Mutating an antibody Fv against an AP2/ERF domain-containing protein

The target was an AP2/ERF domain-containing protein from Adonisia turfae.

Target sequence, possibly a single domain of the protein: MEENVLAIQGNDVYYGPKYIGSVCYKPYSKKGHWTAYLSTTTGDEVIGQYDTDVLAAEAVGKAAAAGVETNG

Starting Fv, numbered sequentially along each chain: VH: EVQLVESGGGLVQPGGSLRLSCVASGLTLDGYAASWVRQAPGKGLEWVSAINDKGDRTYYSDSVKGRFTISRDSSMNTLYLQMDSLRVEDTAVYFCARERDYDEDDDSPNGYGLGYWGQGTLVTVSS VL: QSVVTQPPSVSAAPGQKVTISCSGGSFDRPDDTVSWYQQLPGTAPKLLIYDSNKRASGIPDRFSGSKSGTSATLDITGLQTGDEADYYCGTWDSRGEADVFGGGTKLTVL

Predicted complex (target, then binder):
Amino acid sequence: MEENVLAIQGNDVYYGPKYIGSVCYKPYSKKGHWTAYLSTTTGDEVIGQYDTDVLAAEAVGKAAAAGVETNG
Amino acid sequence: EVQLVESGGGLVQPGGSLRLSCVASGLTLDGYAASWVRQAPGKGLEWVSAINDKGDRTYYSDSVKGRFTISRDSSMNTLYLQMDSLRVEDTAVYFCARERDYDEDDDSPNGYGLGYWGQGTLVTVSS
Amino acid sequence: QSVVTQPPSVSAAPGQKVTISCSGGSFDRPDDTVSWYQQLPGTAPKLLIYDSNKRASGIPDRFSGSKSGTSATLDITGLQTGDEADYYCGTWDSRGEADVFGGGTKLTVL
Repeated sequence: MEENVLAIQGNDVYYGPKYIGSVCYKPYSKKGHWTAYLSTTTGDEVIGQYDTDVLAAEAVGKAAAAGVETNG
Repeated sequence: EVQLVESGGGLVQPGGSLRLSCVASGLTLDGYAASWVRQAPGKGLEWVSAINDKGDRTYYSDSVKGRFTISRDSSMNTLYLQMDSLRVEDTAVYFCARERDYDEDDDSPNGYGLGYWGQGTLVTVSS
Repeated sequence: QSVVTQPPSVSAAPGQKVTISCSGGSFDRPDDTVSWYQQLPGTAPKLLIYDSNKRASGIPDRFSGSKSGTSATLDITGLQTGDEADYYCGTWDSRGEADVFGGGTKLTVL
């Protein structure tokens, strides 16, 4: 089992080498300025809004891991 | 009375510089995103630059990156646009705009909308 | 910067309905929104619609907006001669980190 690291490169979120989603800063939002998106085969799904890019990326990781764990 | 008033426009030669000011009255700029939007004679609106609510993030259209600088002085309730290395294609009326007010029921995560606009100041770049 | 496309002009008679479209990839995510602006001749733009379908304060309900996928529309019913203006859609393009306006639509009331 390779060590898996959650990483942000630009706005892109990776789990190890795998692209799993993105985070976006939205200057006009009154909620947390960072929106987290999960990448799916049908397009981006909104996960939520967060105060920091790190929190948004963690949310992407959790959403992606929940899908992986469900599939075994 | 609520208003945004731009000033500092004028005639300048290519390669020159101008600094635009936008003074807000009856509304506060601090804590709100604000933008500069320009309109060349007979043309449509073109976004130029934006600054976020905290003032720690700035954004520029590709056409002005490296030449223009947006800033805000919250104590003066004033938004600025420093314009350097001006080109003929920068000729336009420059509008100052501030994002709309938000209410507690606003559930949009994007929230985009420029709710307040000034009258504009004309910048002419010509030999 | 992404392109947002509007028809260059539309026209209709007083009392009729007109629909102005706005399309592009700048607002393709489910949470992206579009705003609409009216610019009367010789004046600054005025916000009509925000959050794709909400009217700004003081805007009559004959103005309405919607968004689906990469397309947004502004509907104006009960057209009046005072509605003759240029109309722009606008959005925040989060991938490009830029505001984007459509090219504008001139409405003529005949």

None of these binders was made or tested, and all structures and effects on binding are predictions.

The first mutant combined VH D106L with VL S94T. Asp106, in CDR-H3, had only brushed the target's Lys31, while Ser94, in CDR-L3, had rested against the target's Cys24. According to the model, the pair likely had little effect on binding, so the starting Fv remained the parent sequence, the best design so far and the basis for further mutation. Thr94 kept the Cys24 contact, as might be expected of a similar side chain, and Leu106 made no lasting contact. VH Pro109 gained contacts with target Lys30 and Lys31, perhaps offsetting a hydrogen bond lost by VH Tyr102.

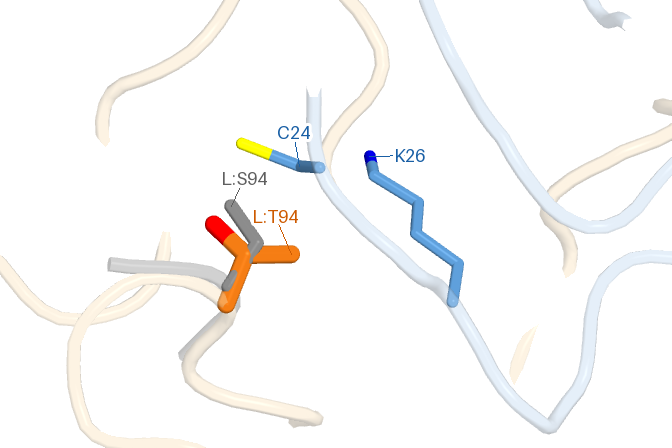
VL S94T is shown with the old side chain in gray, the new one in orange, and target Cys24 and Lys26 in blue. Here and below, any dashes link polar atoms that lie close in one sampled model; the text counts only contacts that most of the models share.

VH Y102F removed the hydroxyl from a CDR-H3 tyrosine that had hydrogen-bonded to the backbone of target Tyr28 and lain against target Lys30. Under this mutation, predicted binding was essentially unaffected, and the parent sequence was kept. Phe102 lost the hydrogen bond but still lay against Lys30, suggesting that the hydroxyl was dispensable.

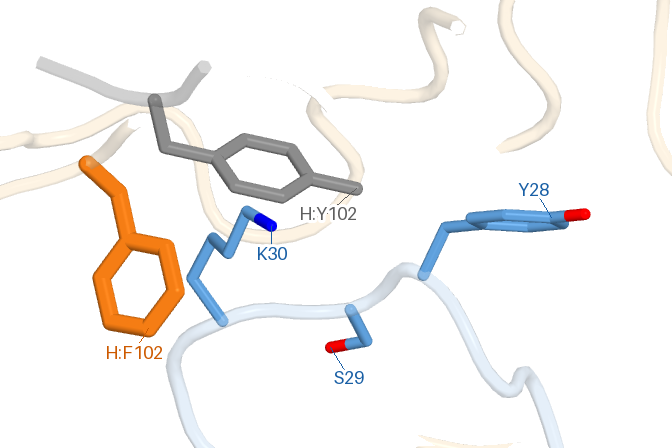
VH Y102F is shown with target Tyr28, Ser29 and Lys30.

VH R57P replaced a CDR-H2 arginine that had leaned on the target's Tyr25 and Trp34. The modelled interaction suffered, and the mutant was set aside. Pro57 reached only Tyr25. Arginine's long side chain and flat, charged tip suit aromatic surfaces, so lost reach was a plausible cause, although proline could also have strained the backbone.

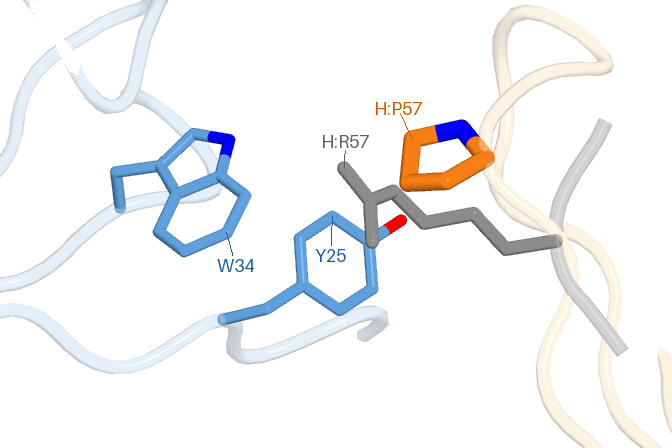
VH R57P is shown beside target Tyr25 and Trp34.

VH N110I changed a CDR-H3 residue whose backbone had hydrogen-bonded to that of target Ser29. The model indicated that binding likely stayed about the same, and the mutation was not kept. Ile110 only grazed target Lys26 and Ser29, and VH Tyr102 lost its hydrogen bond, while VH Pro109 settled against target Lys31. The loop seemed able to trade contacts at little cost.

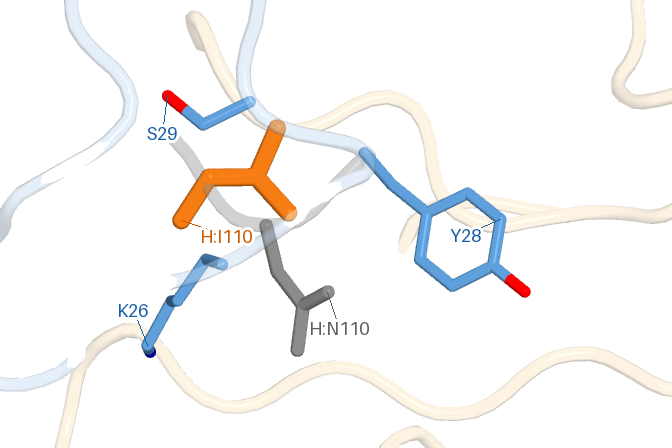
VH N110I is shown with target Lys26, Tyr28 and Ser29.

VH P109S altered the neighboring proline, which had touched target Gln49 and made a backbone hydrogen bond to target Ser29. With serine there, computed binding was about equal, and the parent sequence stood. The Gln49 contact disappeared but the hydrogen bond survived, probably because a main-chain bond need not depend on a particular side chain.

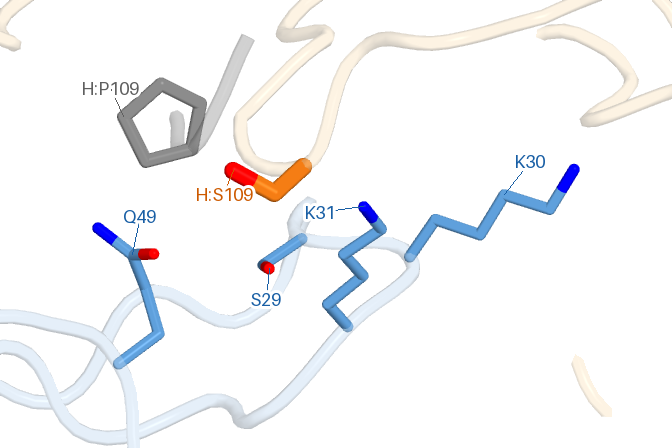
VH P109S is shown with target Ser29, Lys30, Lys31 and Gln49.

VH D107H and VH Y112W were made together in CDR-H3. Asp107 had lightly touched target Lys31, and Tyr112 had sat against target Tyr28. The predicted interaction with this variant weakened, and both mutations were dropped. Trp112 stayed against Tyr28 and added a hydrogen bond to it, but His107 found no stable partner and VH Tyr102 lost its bond to the Tyr28 backbone. Either the bulkier ring or the loss of negative charge near a lysine could have outweighed the new bond.

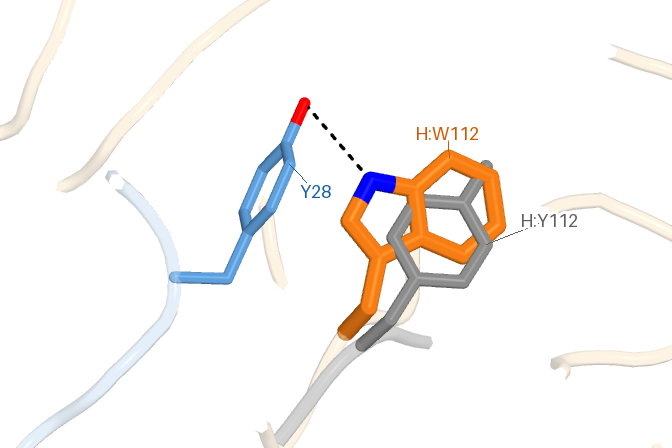
VH Y112W is shown beside target Tyr28.

Another mutant paired VH E104P with VL D31T. Glu104, in CDR-H3, had no persistent target contact. Asp31, in CDR-L1, had formed a salt bridge with the target's Lys26, hydrogen-bonded to its Tyr37, and nestled against Tyr37 and Val46. By the model's account, the pair likely diminished binding, and it was not carried forward. Thr31 hydrogen-bonded to Lys26 and Tyr37 and still touched Val46, but a neutral side chain could not keep the salt bridge. That loss was one possible cause; VH Tyr59 and Tyr102 also lost contacts, and proline may have constrained CDR-H3.

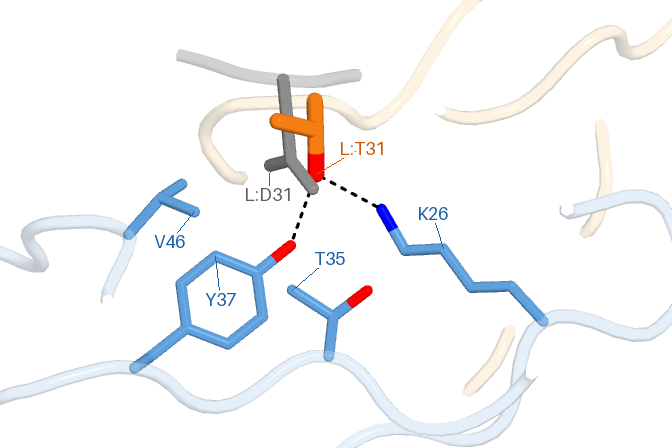
VL D31T is shown with target Lys26, Thr35, Tyr37 and Val46.

VL D31T was then combined with VH E104I, again replacing the salt-bridging aspartate and the unengaged glutamate. Under these mutations, predicted binding was worse, leaving the parent sequence in place. Thr31 again made hydrogen bonds without a salt bridge, and VH Tyr59 again left target Pro27, though VH Tyr102 kept its bond. The shared result pointed toward the missing charge at VL position 31, but D31T was never tried alone.

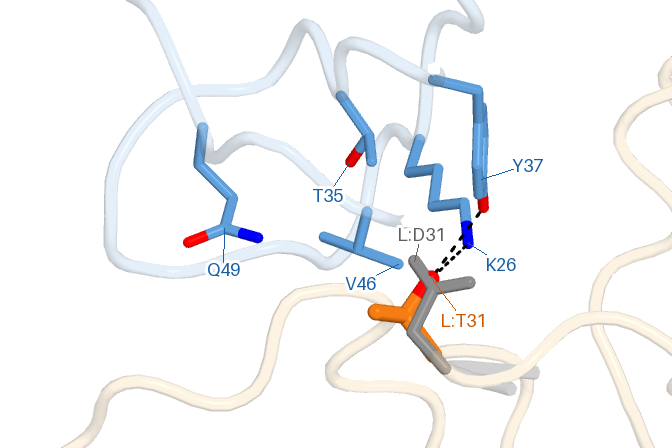
VL D31T is shown with target Lys26, Thr35, Tyr37, Val46 and Gln49.

VH D103E lengthened an acidic CDR-H3 residue that had no regular contact with the target. The computed interaction was largely unaffected, and Asp103 was retained. Glu103 did not engage the target either, so an extra methylene with the same charge presumably had little to act on.

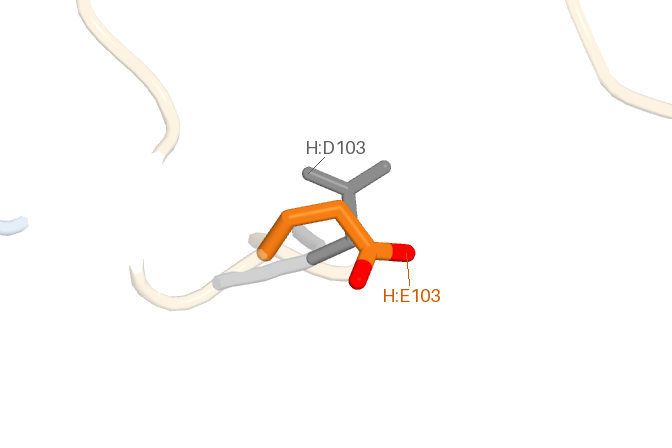
VH D103E is shown with no target residue near enough to draw.

VH R57L and VH D107N changed the arginine that lay on target Tyr25 and Trp34 and the aspartate that skimmed target Lys31. From what the model said, they likely reduced binding, and neither was kept. Asn107 still skimmed Lys31, whereas Leu57 touched only Tyr25 and VH Tyr59 came away from target Pro27. The resemblance to R57P suggested that hydrophobicity could not replace arginine's reach, although D107N may have contributed.

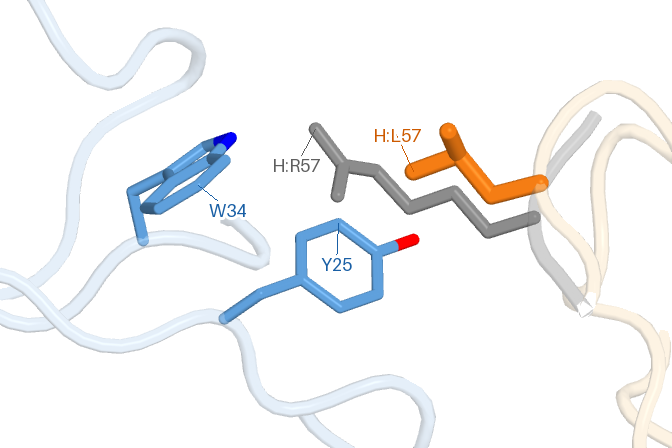
VH R57L is shown beside target Tyr25 and Trp34.

VH Y112S swapped the ring that sat against target Tyr28 for a small polar side chain. Under this mutation, modelled binding hardly changed, and the parent sequence stayed. Ser112 still touched Tyr28, though VH Ser35 lost its hydrogen bond to that residue and VH Tyr59 lost target Pro27. A large ring was apparently unnecessary here, and losing the Tyr59 contact did not always carry a penalty.

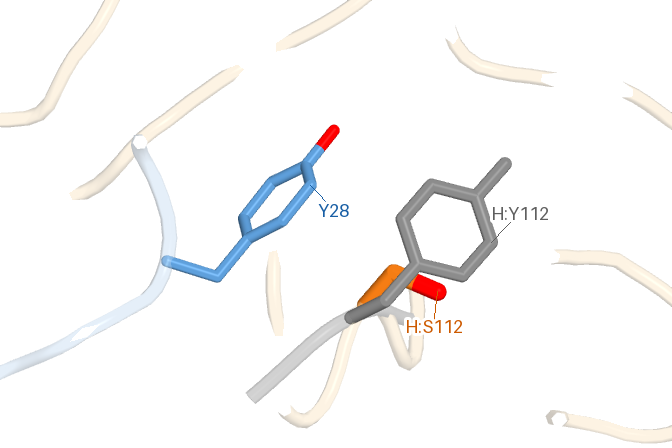
VH Y112S is shown beside target Tyr28.

VH R57S shortened the arginine spanning target Tyr25 and Trp34, with no accompanying mutation. The predicted interaction suffered, so arginine was retained. Ser57 scarcely reached Tyr25, and VH Ser35 lost its bond to target Tyr28. New contacts elsewhere, including a salt bridge from VH Asp53 to target Lys30, did not compensate. Proline, leucine and serine had all given up Trp34, which suggested that this position needed arginine's length or charge.

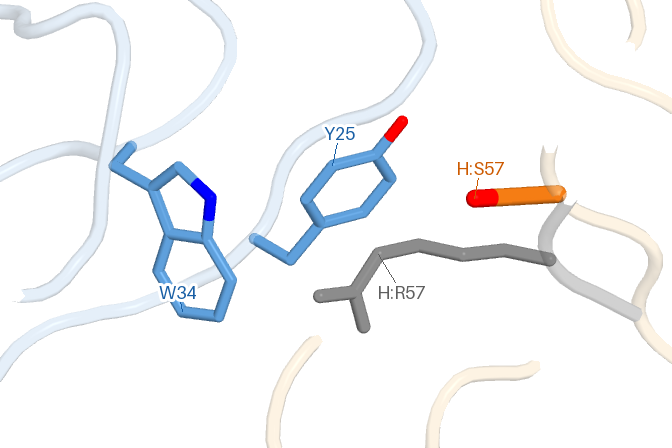
VH R57S is shown beside target Tyr25 and Trp34.

VL R29N replaced a CDR-L1 arginine that had rested on target Tyr37 and formed a salt bridge with target Asp44. The model suggested no appreciable effect on binding, and the mutant was not adopted. Asn29 lost the salt bridge but stayed on Tyr37 and hydrogen-bonded to it, while VL Asp31 traded its own Tyr37 bond for further contact with target Lys26. This rearrangement may have covered the loss.

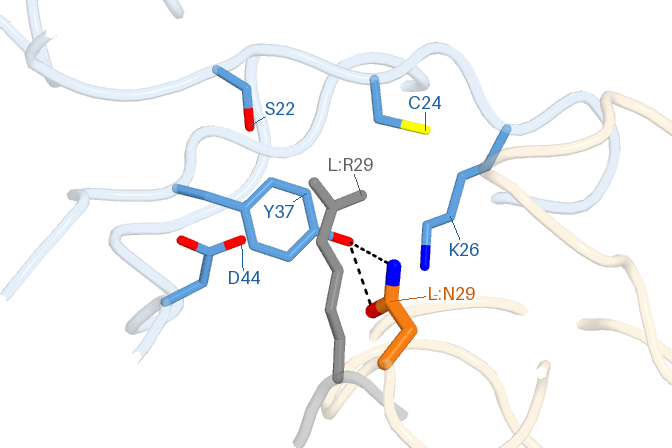
VL R29N is shown with target Ser22, Cys24, Lys26, Tyr37 and Asp44.

VL D99G removed a CDR-L3 side chain that had pressed against target Tyr28 and hydrogen-bonded to it. Under D99G, predicted binding was better, and this mutant became the parent sequence. Gly99 made no sustained target contact, and the only gain was VL Ser94 meeting target Lys26, so the contacts did not readily explain the result. Burying a carboxylate means stripping away its water, and beside Tyr28 that may have cost more than the hydrogen bond repaid. Glycine may also have let the loop relax.

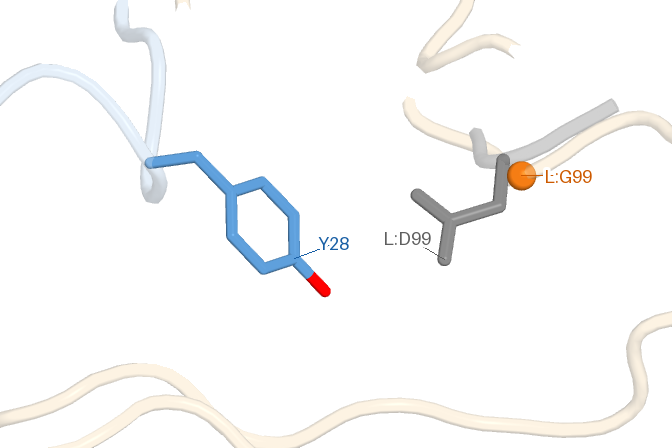
VL D99G is shown beside target Tyr28.

On that background, VH A33V was combined with VH E104P. Ala33, in CDR-H1, had touched target Tyr28, while Glu104 still had no consistent partner. The modelled interaction benefited, and both mutations joined D99G in the parent sequence. Val33 contacted target Pro27 as well as Tyr28, and Pro104 just reached target Lys31. Valine may have filled a hydrophobic space beside those rings, and proline may have steadied CDR-H3. Neither was tried alone, so the credit could not be divided.

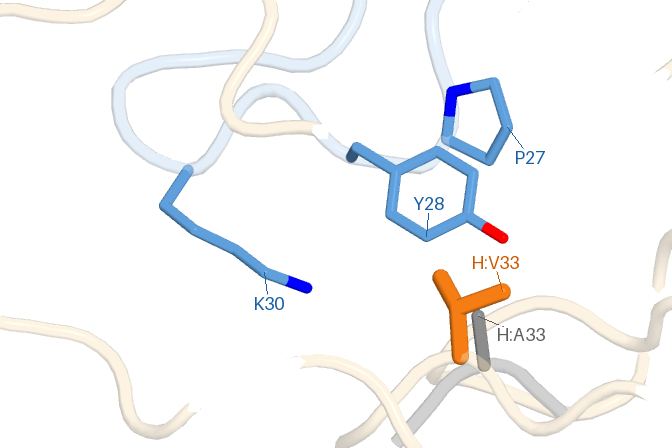
VH A33V is shown with target Pro27, Tyr28 and Lys30.

VH P109Q and VH N110D changed adjacent CDR-H3 residues. In this parent sequence, Pro109 had touched target Gln49 and bonded through its backbone to target Ser29, while Asn110 had only brushed target Tyr28 and Ser29. Judging by the model, the pair likely made little difference to binding, and it was left out. Gln109 kept only faint contact with Ser29, but Asp110 formed a main-chain hydrogen bond with it. One backbone bond appeared to stand in for another.

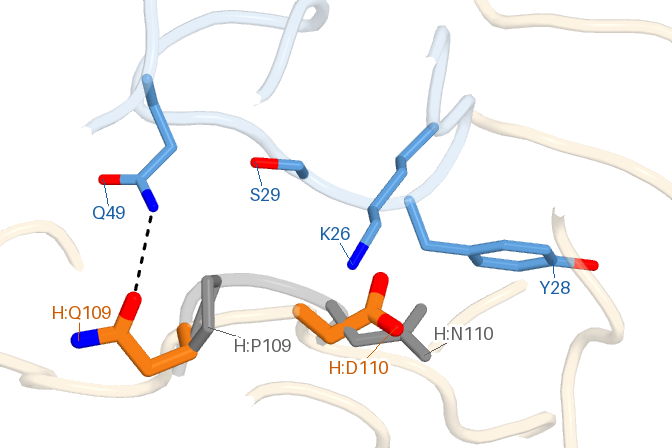
VH P109Q and N110D are shown with target Lys26, Tyr28, Ser29 and Gln49.

VH Y59D and VH D106W replaced the CDR-H2 tyrosine lying on target Pro27 and the CDR-H3 aspartate at the edge of target Lys31. With both present, expected binding was about the same, and the parent sequence was unchanged. Asp59 only grazed target Tyr25, and Trp106 found no lasting contact. Elsewhere, VH Pro109 and VL Trp92 lost contacts while VH Asn52, VH Asn110 and VL Arg29 gained some, changes that may have balanced out.

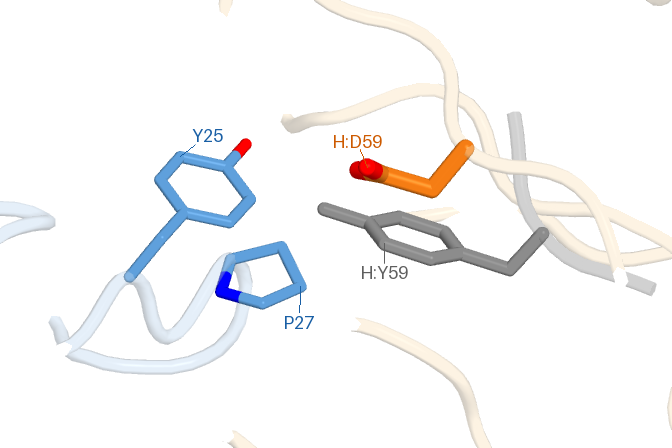
VH Y59D is shown beside target Tyr25 and Pro27.

The best design overall carried VH A33V, VH E104P and VL D99G. It was predicted to be a far better binder than the starting Fv, although confidence in its modelled interface was only moderate.

Final Fv: VH: EVQLVESGGGLVQPGGSLRLSCVASGLTLDGYVASWVRQAPGKGLEWVSAINDKGDRTYYSDSVKGRFTISRDSSMNTLYLQMDSLRVEDTAVYFCARERDYDPDDDSPNGYGLGYWGQGTLVTVSS VL: QSVVTQPPSVSAAPGQKVTISCSGGSFDRPDDTVSWYQQLPGTAPKLLIYDSNKRASGIPDRFSGSKSGTSATLDITGLQTGDEADYYCGTWDSRGEAGVFGGGTKLTVL

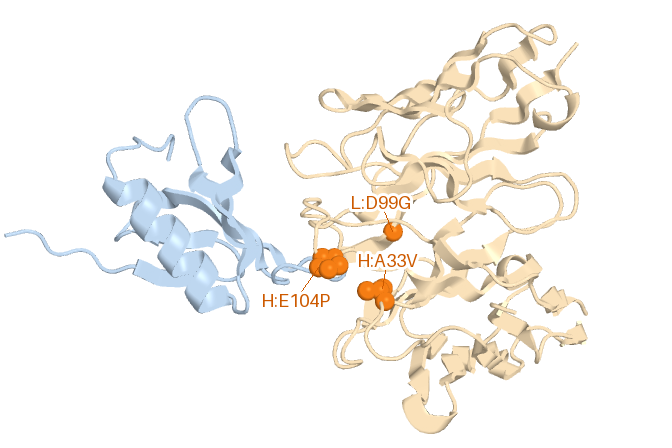
The final complex is shown with the target in pale blue, the binder in pale orange, and side chains that differ from the start as orange spheres.

Taken together, the predictions favored a binder that enclosed the target's stretch from Tyr25 to Lys31, especially Pro27 and Tyr28. VH Val33 and VL Trp92 contacted both residues, VH Glu99 and Tyr112 flanked Tyr28, and VH Ser35 hydrogen-bonded to it. Here the model preferred glycine to aspartate at VL position 99, and the modestly larger hydrophobic valine at VH position 33, at least alongside VH Pro104. Tryptophan at VH position 112 was disfavored in combination with VH D107H.

Around that center, the favored design met the target's lysines with acidic side chains: VL Asp31 and Asp32 at Lys26, VH Glu99 at Lys30, and VH Asp107 at Lys31. The predictions supported keeping VL Asp31, since both mutants with threonine there fared worse. They also favored arginine over shorter residues at VH position 57, against target Tyr25, even though its Trp34 contact was absent from the final model. VH positions 59, 102, 103, 106, 109 and 110 and VL positions 29 and 94 tolerated the substitutions tried. An added hydrogen bond did not guarantee better predicted binding, which seemed to depend more on a comfortable fit around target Tyr28 and on placing charges where the target offered a partner.